The starting design was a 63-residue minibinder that sat against a DUF695 domain-containing protein from Gammaproteobacteria. Its first strand paired with a target strand, while its two helices and the loop between them lay across the target's sheet and a neighbouring helix. All structures and binding outcomes here were predicted by computation, not measured.

Target sequence: MDIEAADTASWNIAESKVNGQPSIIRYRPDLHFLLGDKNYPKNLTIFWDYEYSDSSGMPSNTLSEEMRQFEDAIVPILDIDRLAIFVFAYTVNGTREWHFYTNDINAVGERINSALSSLPKFPIEMQVETDADWTKLREVYELCS

Starting binder sequence: MRDASELSEEEKEELRRQYREFLEERRRRRRLFERALELRSDTVIFFGRVNGRFYGMVFPVER

Co-folded model of the target and the binder:
């Protein structure tokens, strides 16, 4: 089964509430065939932390638009030749996380630096860990399916 | 993504500062969806900014 390009893919949204605080997961529901794929052993997480003044922990409309600009700049670039598979975004308590699986961290970083060089400075940080078993997406499927 | 080996010691220290602040933010912002988001490796690569560009450094996972 072929990987569908991110911009034409199916996406599901799951909403939950824990201790009165909402959380939102937007995820690809169609990637079970990729769980544990040896070509994508690394999880890349991009974090955007923000301040909020209400009890929701959700971004304002203005901030959401800024995050969309960021996402639109990087997701298509990382999708070229399936360099990184965008699997879910998770929003809770003043943080949004974008999760990808990849093999080539250097290529990912070069594309991100290039894509963002002409844009406003977004307040993001990134981390990569080996996750050969795709445990993060497995947990999303367990909780949301 | 650029390797930290290209950075001066001053720039590496800036990335160490950014990583400590990053960890503090993770702890302060409660994780409601916890198990899948726990680090499983002994090390992590953290990417912070130096002079407008992202560089990665390897850090031990604190347990």

Binder I45 and F47 made backbone hydrogen bonds to target V128 and M126, respectively. Binder F22, F33 and F54 supplied aromatic packing, and binder R26 and R29 formed salt bridges with target D49.

## Variant 1: position 2

R to V at position 2 made predicted binding stronger. The arginine in this N-terminal loop had only grazed target N113, whereas valine packed against target N106, G109 and E110. A compact side chain probably suited the shallow helix surface around that glycine. This variant became the running best.

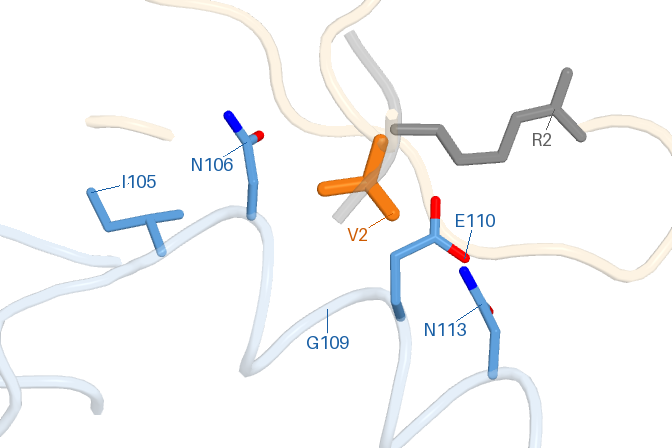
R to V at position 2, with the old side chain gray, the new one orange, and target residues including N106, G109 and E110 blue. Dashes in these pictures mark polar contacts in a single prediction; the discussion ignores those that don't recur across predictions.

## Variant 2: position 40

The variant with R to S at position 40 was expected to bind about as well as the running best. A salt bridge to target E139 and a backbone hydrogen bond to target E129 gave way to a hydrogen bond with the target T130 backbone, apparently an even trade. Arginine stayed.

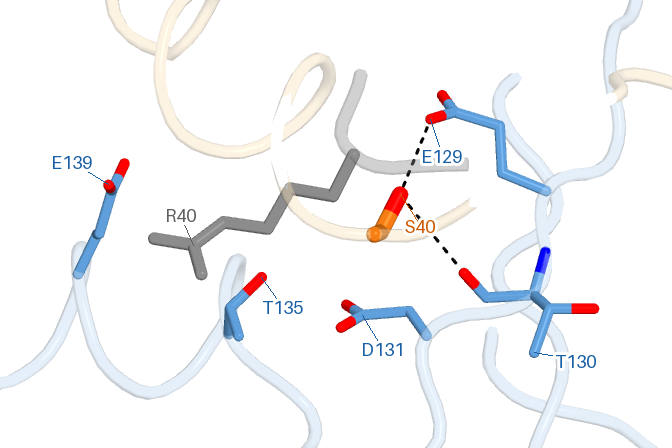
R to S at position 40, near target E129, T130 and E139.

## Variant 3: position 2

Against the running best, V to K at position 2 likely lost on binding. Lysine found no lasting contact to replace valine's packing, and binder M1 lost its backbone hydrogen bond to target E110. As with arginine, a long, charged side chain seemed ill suited here. Valine was kept.

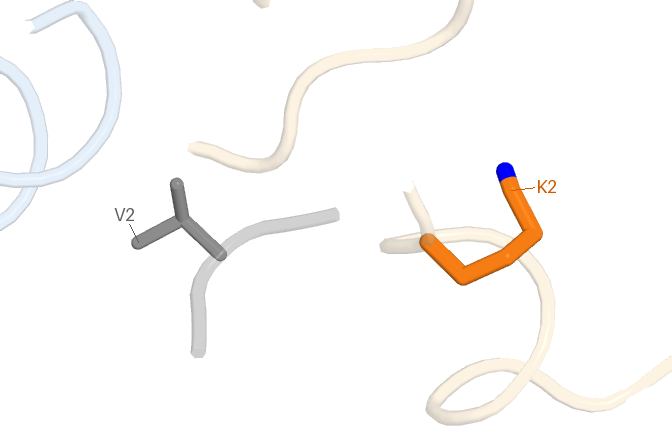
V to K at position 2, with the old binder overlaid on the new pose.

## Variant 4: positions 3 and 49

D to A at position 3 with R to K at position 49 made modelled binding weaker. Binder D3 had only brushed target N106, and alanine held no contact. Binder R49 had packed against target K121 and hydrogen-bonded to the F122 backbone, while the shorter lysine scarcely reached K121. That loss was a plausible cause, but neither mutation was tested alone, and neither was kept.

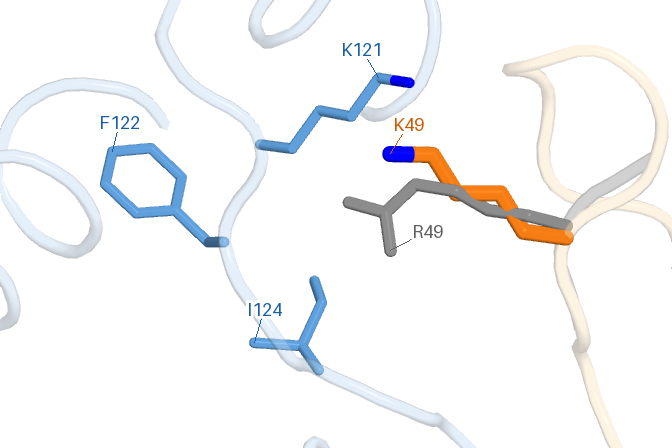
R to K at position 49, near target K121, F122 and I124.

## Variant 5: position 39

The variant with L to W at position 39 was predicted to hold the target about as tightly as the running best. Tryptophan gave up leucine's packing against target Q127 and E129, suggesting that this loop contact contributed little. Leucine remained.

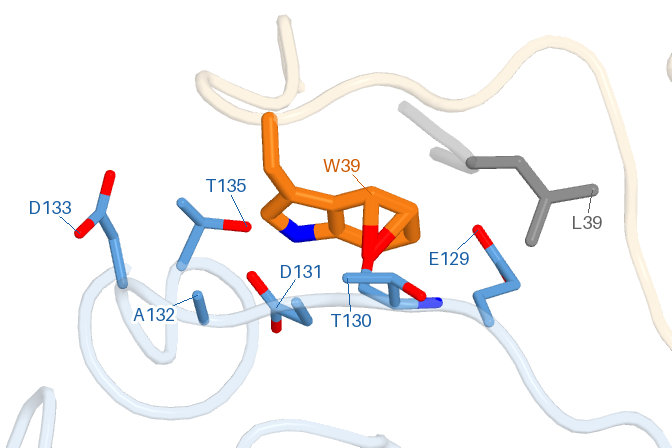
L to W at position 39, near target E129 and D131, with the old binder overlaid on the new pose.

## Variant 6: positions 22 and 40

Against the running best, F to L at position 22 with R to E at position 40 likely lost heavily on binding. Leucine still touched target F47 and E125 but no longer Q127. Glutamate lost the salt bridge to target E139 and sat near the like charges of target D131 and D133. The two effects could not be separated, and both mutations were dropped.

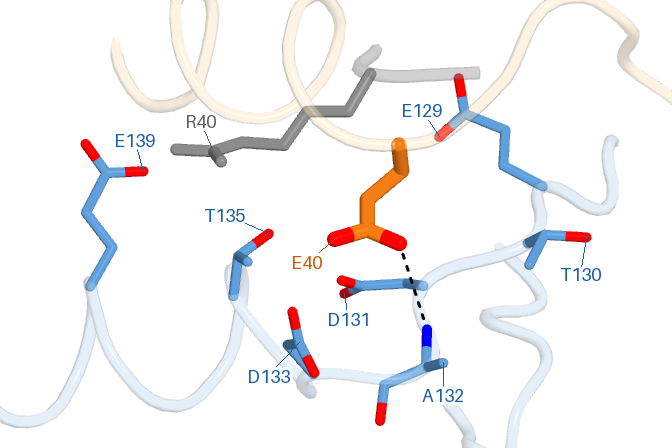
R to E at position 40, near target D131, D133 and E139.

## Variant 7: positions 29 and 31

R to N at position 29 with R to S at position 31 made computed binding stronger. Asparagine gave up a salt bridge to target D49 but added hydrogen bonds to target N93 and T95. Serine hydrogen-bonded to target E97, where arginine had held no stable contact in the running best. Short polar side chains seemed to fit this loop, and both were carried forward.

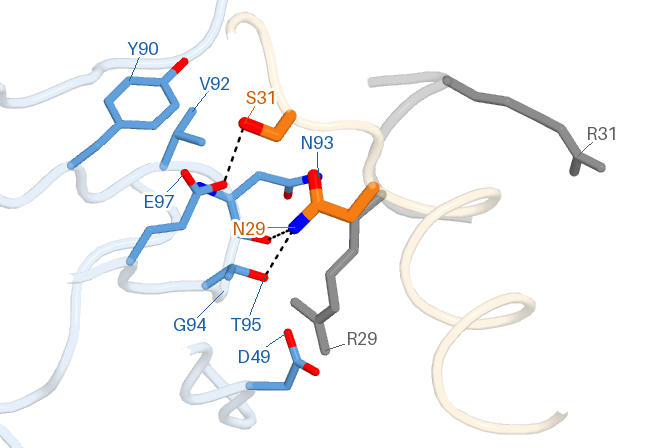
R to N at position 29 and R to S at position 31, near target N93, T95 and E97.

## Variant 8: position 54

The variant with F to S at position 54 was expected to bind far less tightly than the running best. Phenylalanine, on the binder's second strand, had covered target I124 and M126. The serine variant could not be placed reliably, so lost hydrophobic packing was only an inferred cause. Phenylalanine stayed.

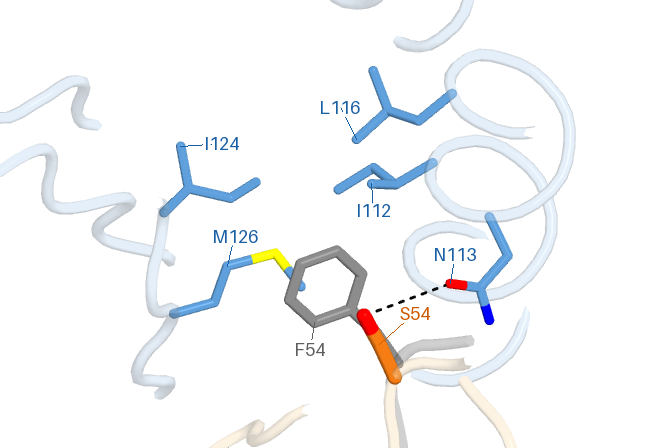
F to S at position 54, near target N113, I124 and M126.

## Variant 9: position 45

Against the running best, I to M at position 45 likely tied on binding. Both residues made the strand-pairing hydrogen bond to target V128, so the backbone may have mattered more than side-chain shape. Isoleucine was retained.

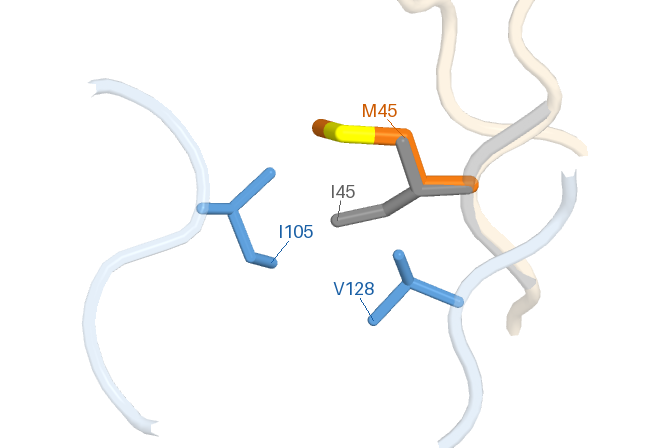
I to M at position 45, near target I105 and V128.

## Variant 10: position 29

N to L at position 29 made predicted binding much weaker. Leucine still rested against target N93, but the hydrogen bonds to N93 and T95 were gone. Since the two side chains are similar in size, this pointed to the value of asparagine's amide. Asparagine stayed.

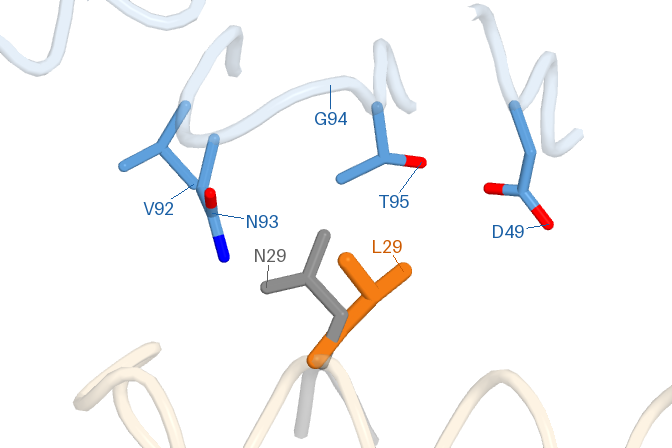
N to L at position 29, near target N93 and T95.

## Variant 11: positions 1 and 25

The variant with M to R at position 1 and E to R at position 25 was predicted to bind more tightly than the running best. Binder position 1 kept its backbone hydrogen bond to target E110. On the first helix, a glutamate close to the like charge of target D49 became an arginine forming salt bridges with target D49 and E125. The charge reversal was a plausible explanation, though it was not isolated. Both mutations were carried forward.

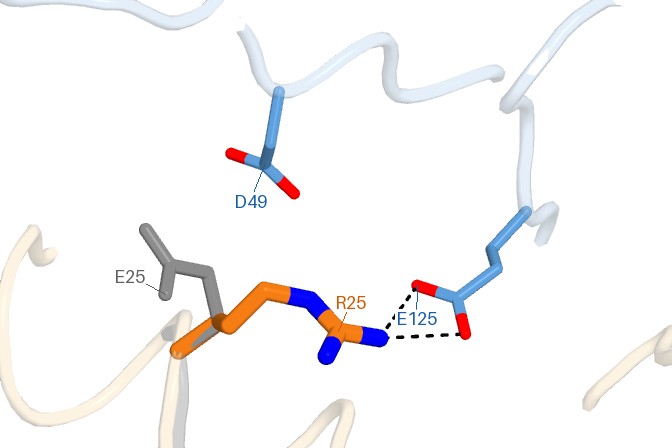
E to R at position 25, near target D49 and E125.

## Variant 12: positions 33 and 53

Against the running best, F to T at position 33 with R to T at position 53 likely lost on binding. Binder T33 kept contact with target K136 and E139 but missed the hydrophobic F88, Y90 and V140. Binder T53 hardly reached target N113, against which arginine had packed. Either loss could have mattered, and neither mutation was kept.

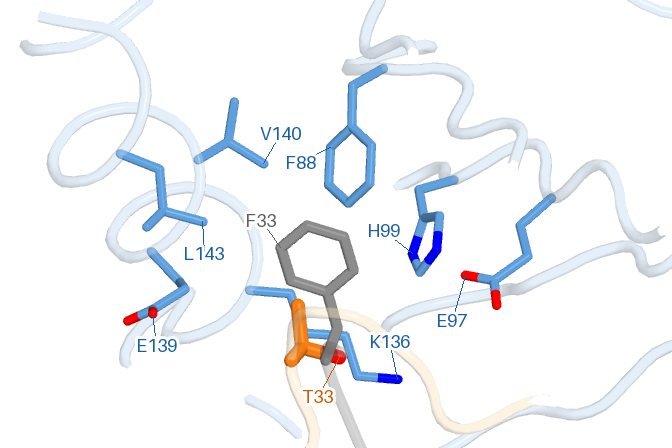
F to T at position 33, near target F88, K136, E139 and V140.

## Variant 13: position 33

F to Y at position 33 made modelled binding weaker. Tyrosine left phenylalanine's site around target F88, Y90 and V140, instead touching target F47 and hydrogen-bonding to Q127. The added hydroxyl was probably hard to accommodate in the original site. Phenylalanine remained.

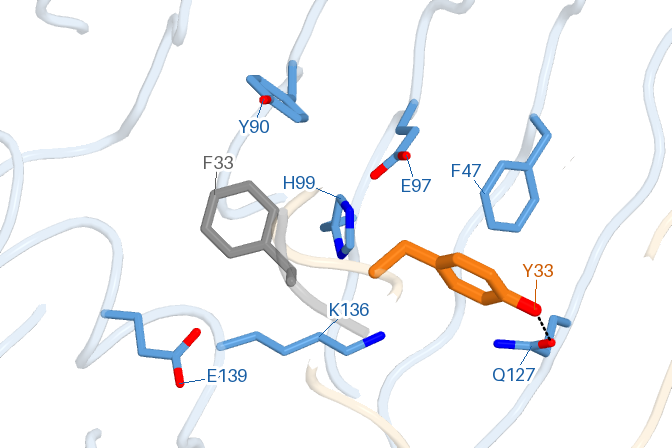
F to Y at position 33, near target F47, Y90 and Q127.

## Variant 14: position 26

The variant with R to E at position 26 was expected to bind far more weakly than the running best. Arginine had lain against target F47 and formed a salt bridge with target D49. Glutamate lost both contacts and approached target E97, probably meeting repulsion on this acidic sheet. Arginine was kept.

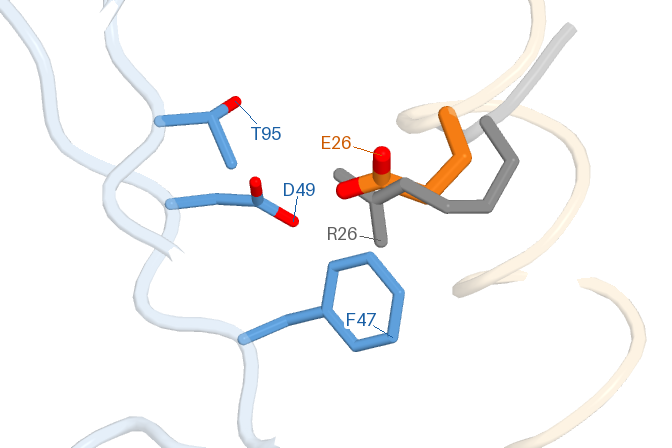
R to E at position 26, near target F47, D49 and T95.

## Variant 15: position 40

Against the running best, R to D at position 40 likely tied on binding. Arginine's salt bridge, by now to target D133, was replaced by packing against target T130 and a hydrogen bond to the A132 backbone. Tolerance of an acid here suggested, without proving, that variant 6 had suffered mainly at binder position 22. Arginine stayed.

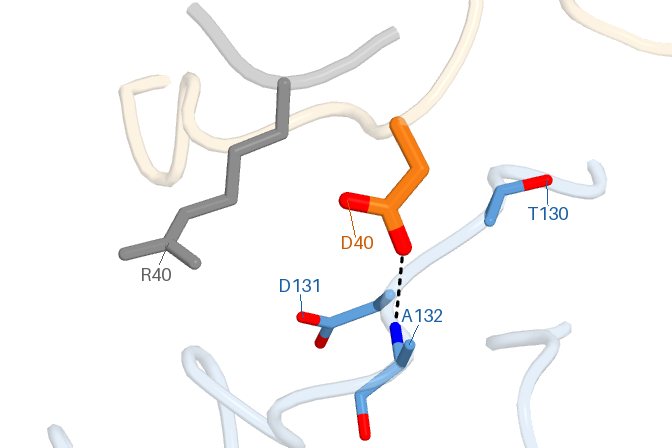
R to D at position 40, near target T130, D131 and A132, with the old binder overlaid on the new pose.

## Variant 16: position 37

L to E at position 37 left computed binding about the same. Leucine had packed against target E129, D131 and K136, whereas glutamate made no persistent contact. Leucine may have gained little from so charged a surface. The running best was unchanged.

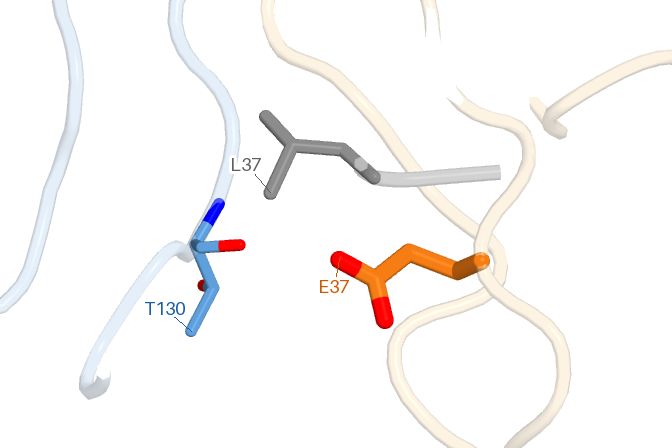
L to E at position 37, near target T130, with the old binder overlaid on the new pose.

## Variant 17: positions 1 and 33

The variant with R to P at position 1 and F to H at position 33 was predicted to bind less tightly than the running best. Proline lost the backbone hydrogen bond to target E110, and the more polar histidine kept only target Y90 among phenylalanine's partners. Their shares of the loss were unresolved, and both were dropped.

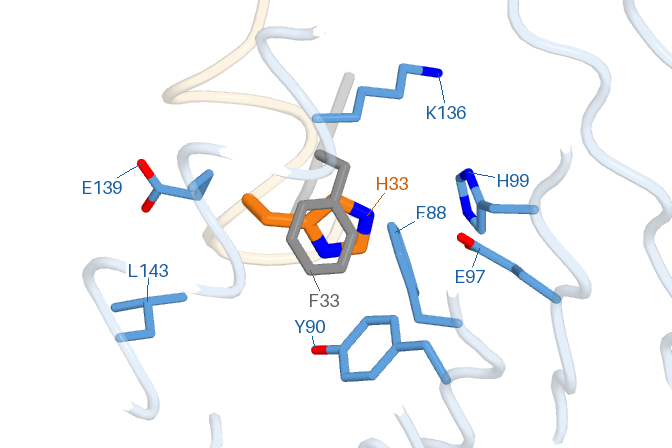
F to H at position 33, near target F88, Y90 and E139.

## Variant 18: position 47

Against the running best, F to M at position 47 likely tied on binding. Methionine lost phenylalanine's packing against target I105 and V128 but preserved both the packing and the backbone hydrogen bond with target M126, which apparently sufficed. Phenylalanine was retained.

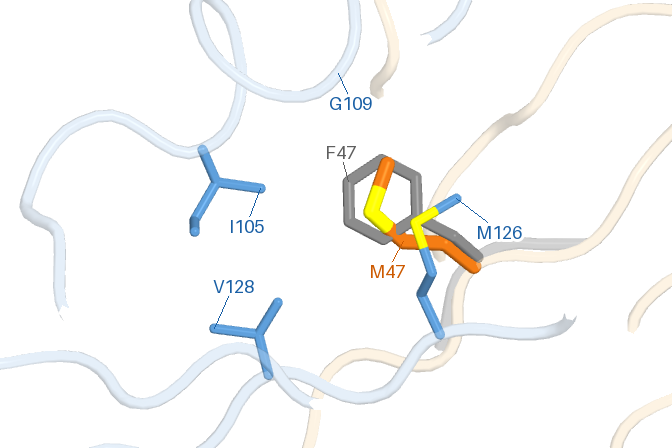
F to M at position 47, near target I105, M126 and V128.

## The final design and what the target wants

Variant 11 was the best overall, with a confidently modelled interface and far better predicted binding than the start. It carried M to R at position 1, R to V at position 2, E to R at position 25, R to N at position 29 and R to S at position 31.

Final binder sequence: RVDASELSEEEKEELRRQYREFLERRRRNRSLFERALELRSDTVIFFGRVNGRFYGMVFPVER

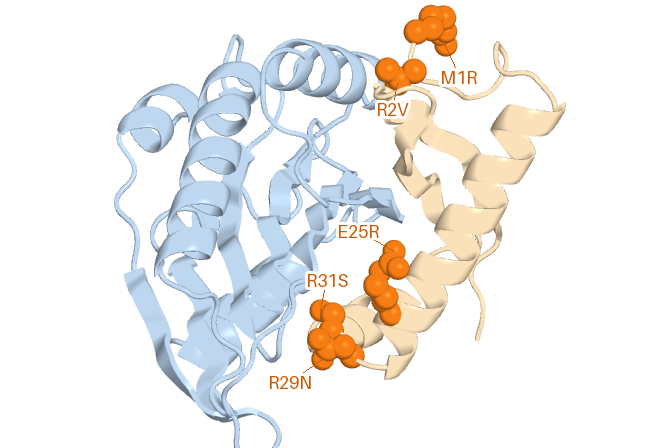
The final complex, with the target pale blue, the binder pale orange and side chains that differ from the start as orange spheres.

The predictions favored a binder that paired its strand with target M126 and V128 and placed phenylalanines at positions 33 and 54 on hydrophobic patches. They also favored arginine at binder position 26 facing target D49, a compact valine at 2 and a hydrogen-bonding asparagine at 29. Support for binder F22, R25, S31 and R49 came only from paired mutations. Binder positions 37, 39 and 40 tolerated the single mutations tried, and 45 and 47 accepted methionine.

On the binder, the predictions argued against acids facing the target's D49 and E97 region, long positive side chains at position 2, leucine in place of the amide at 29, and smaller or more polar replacements at 33 and 54.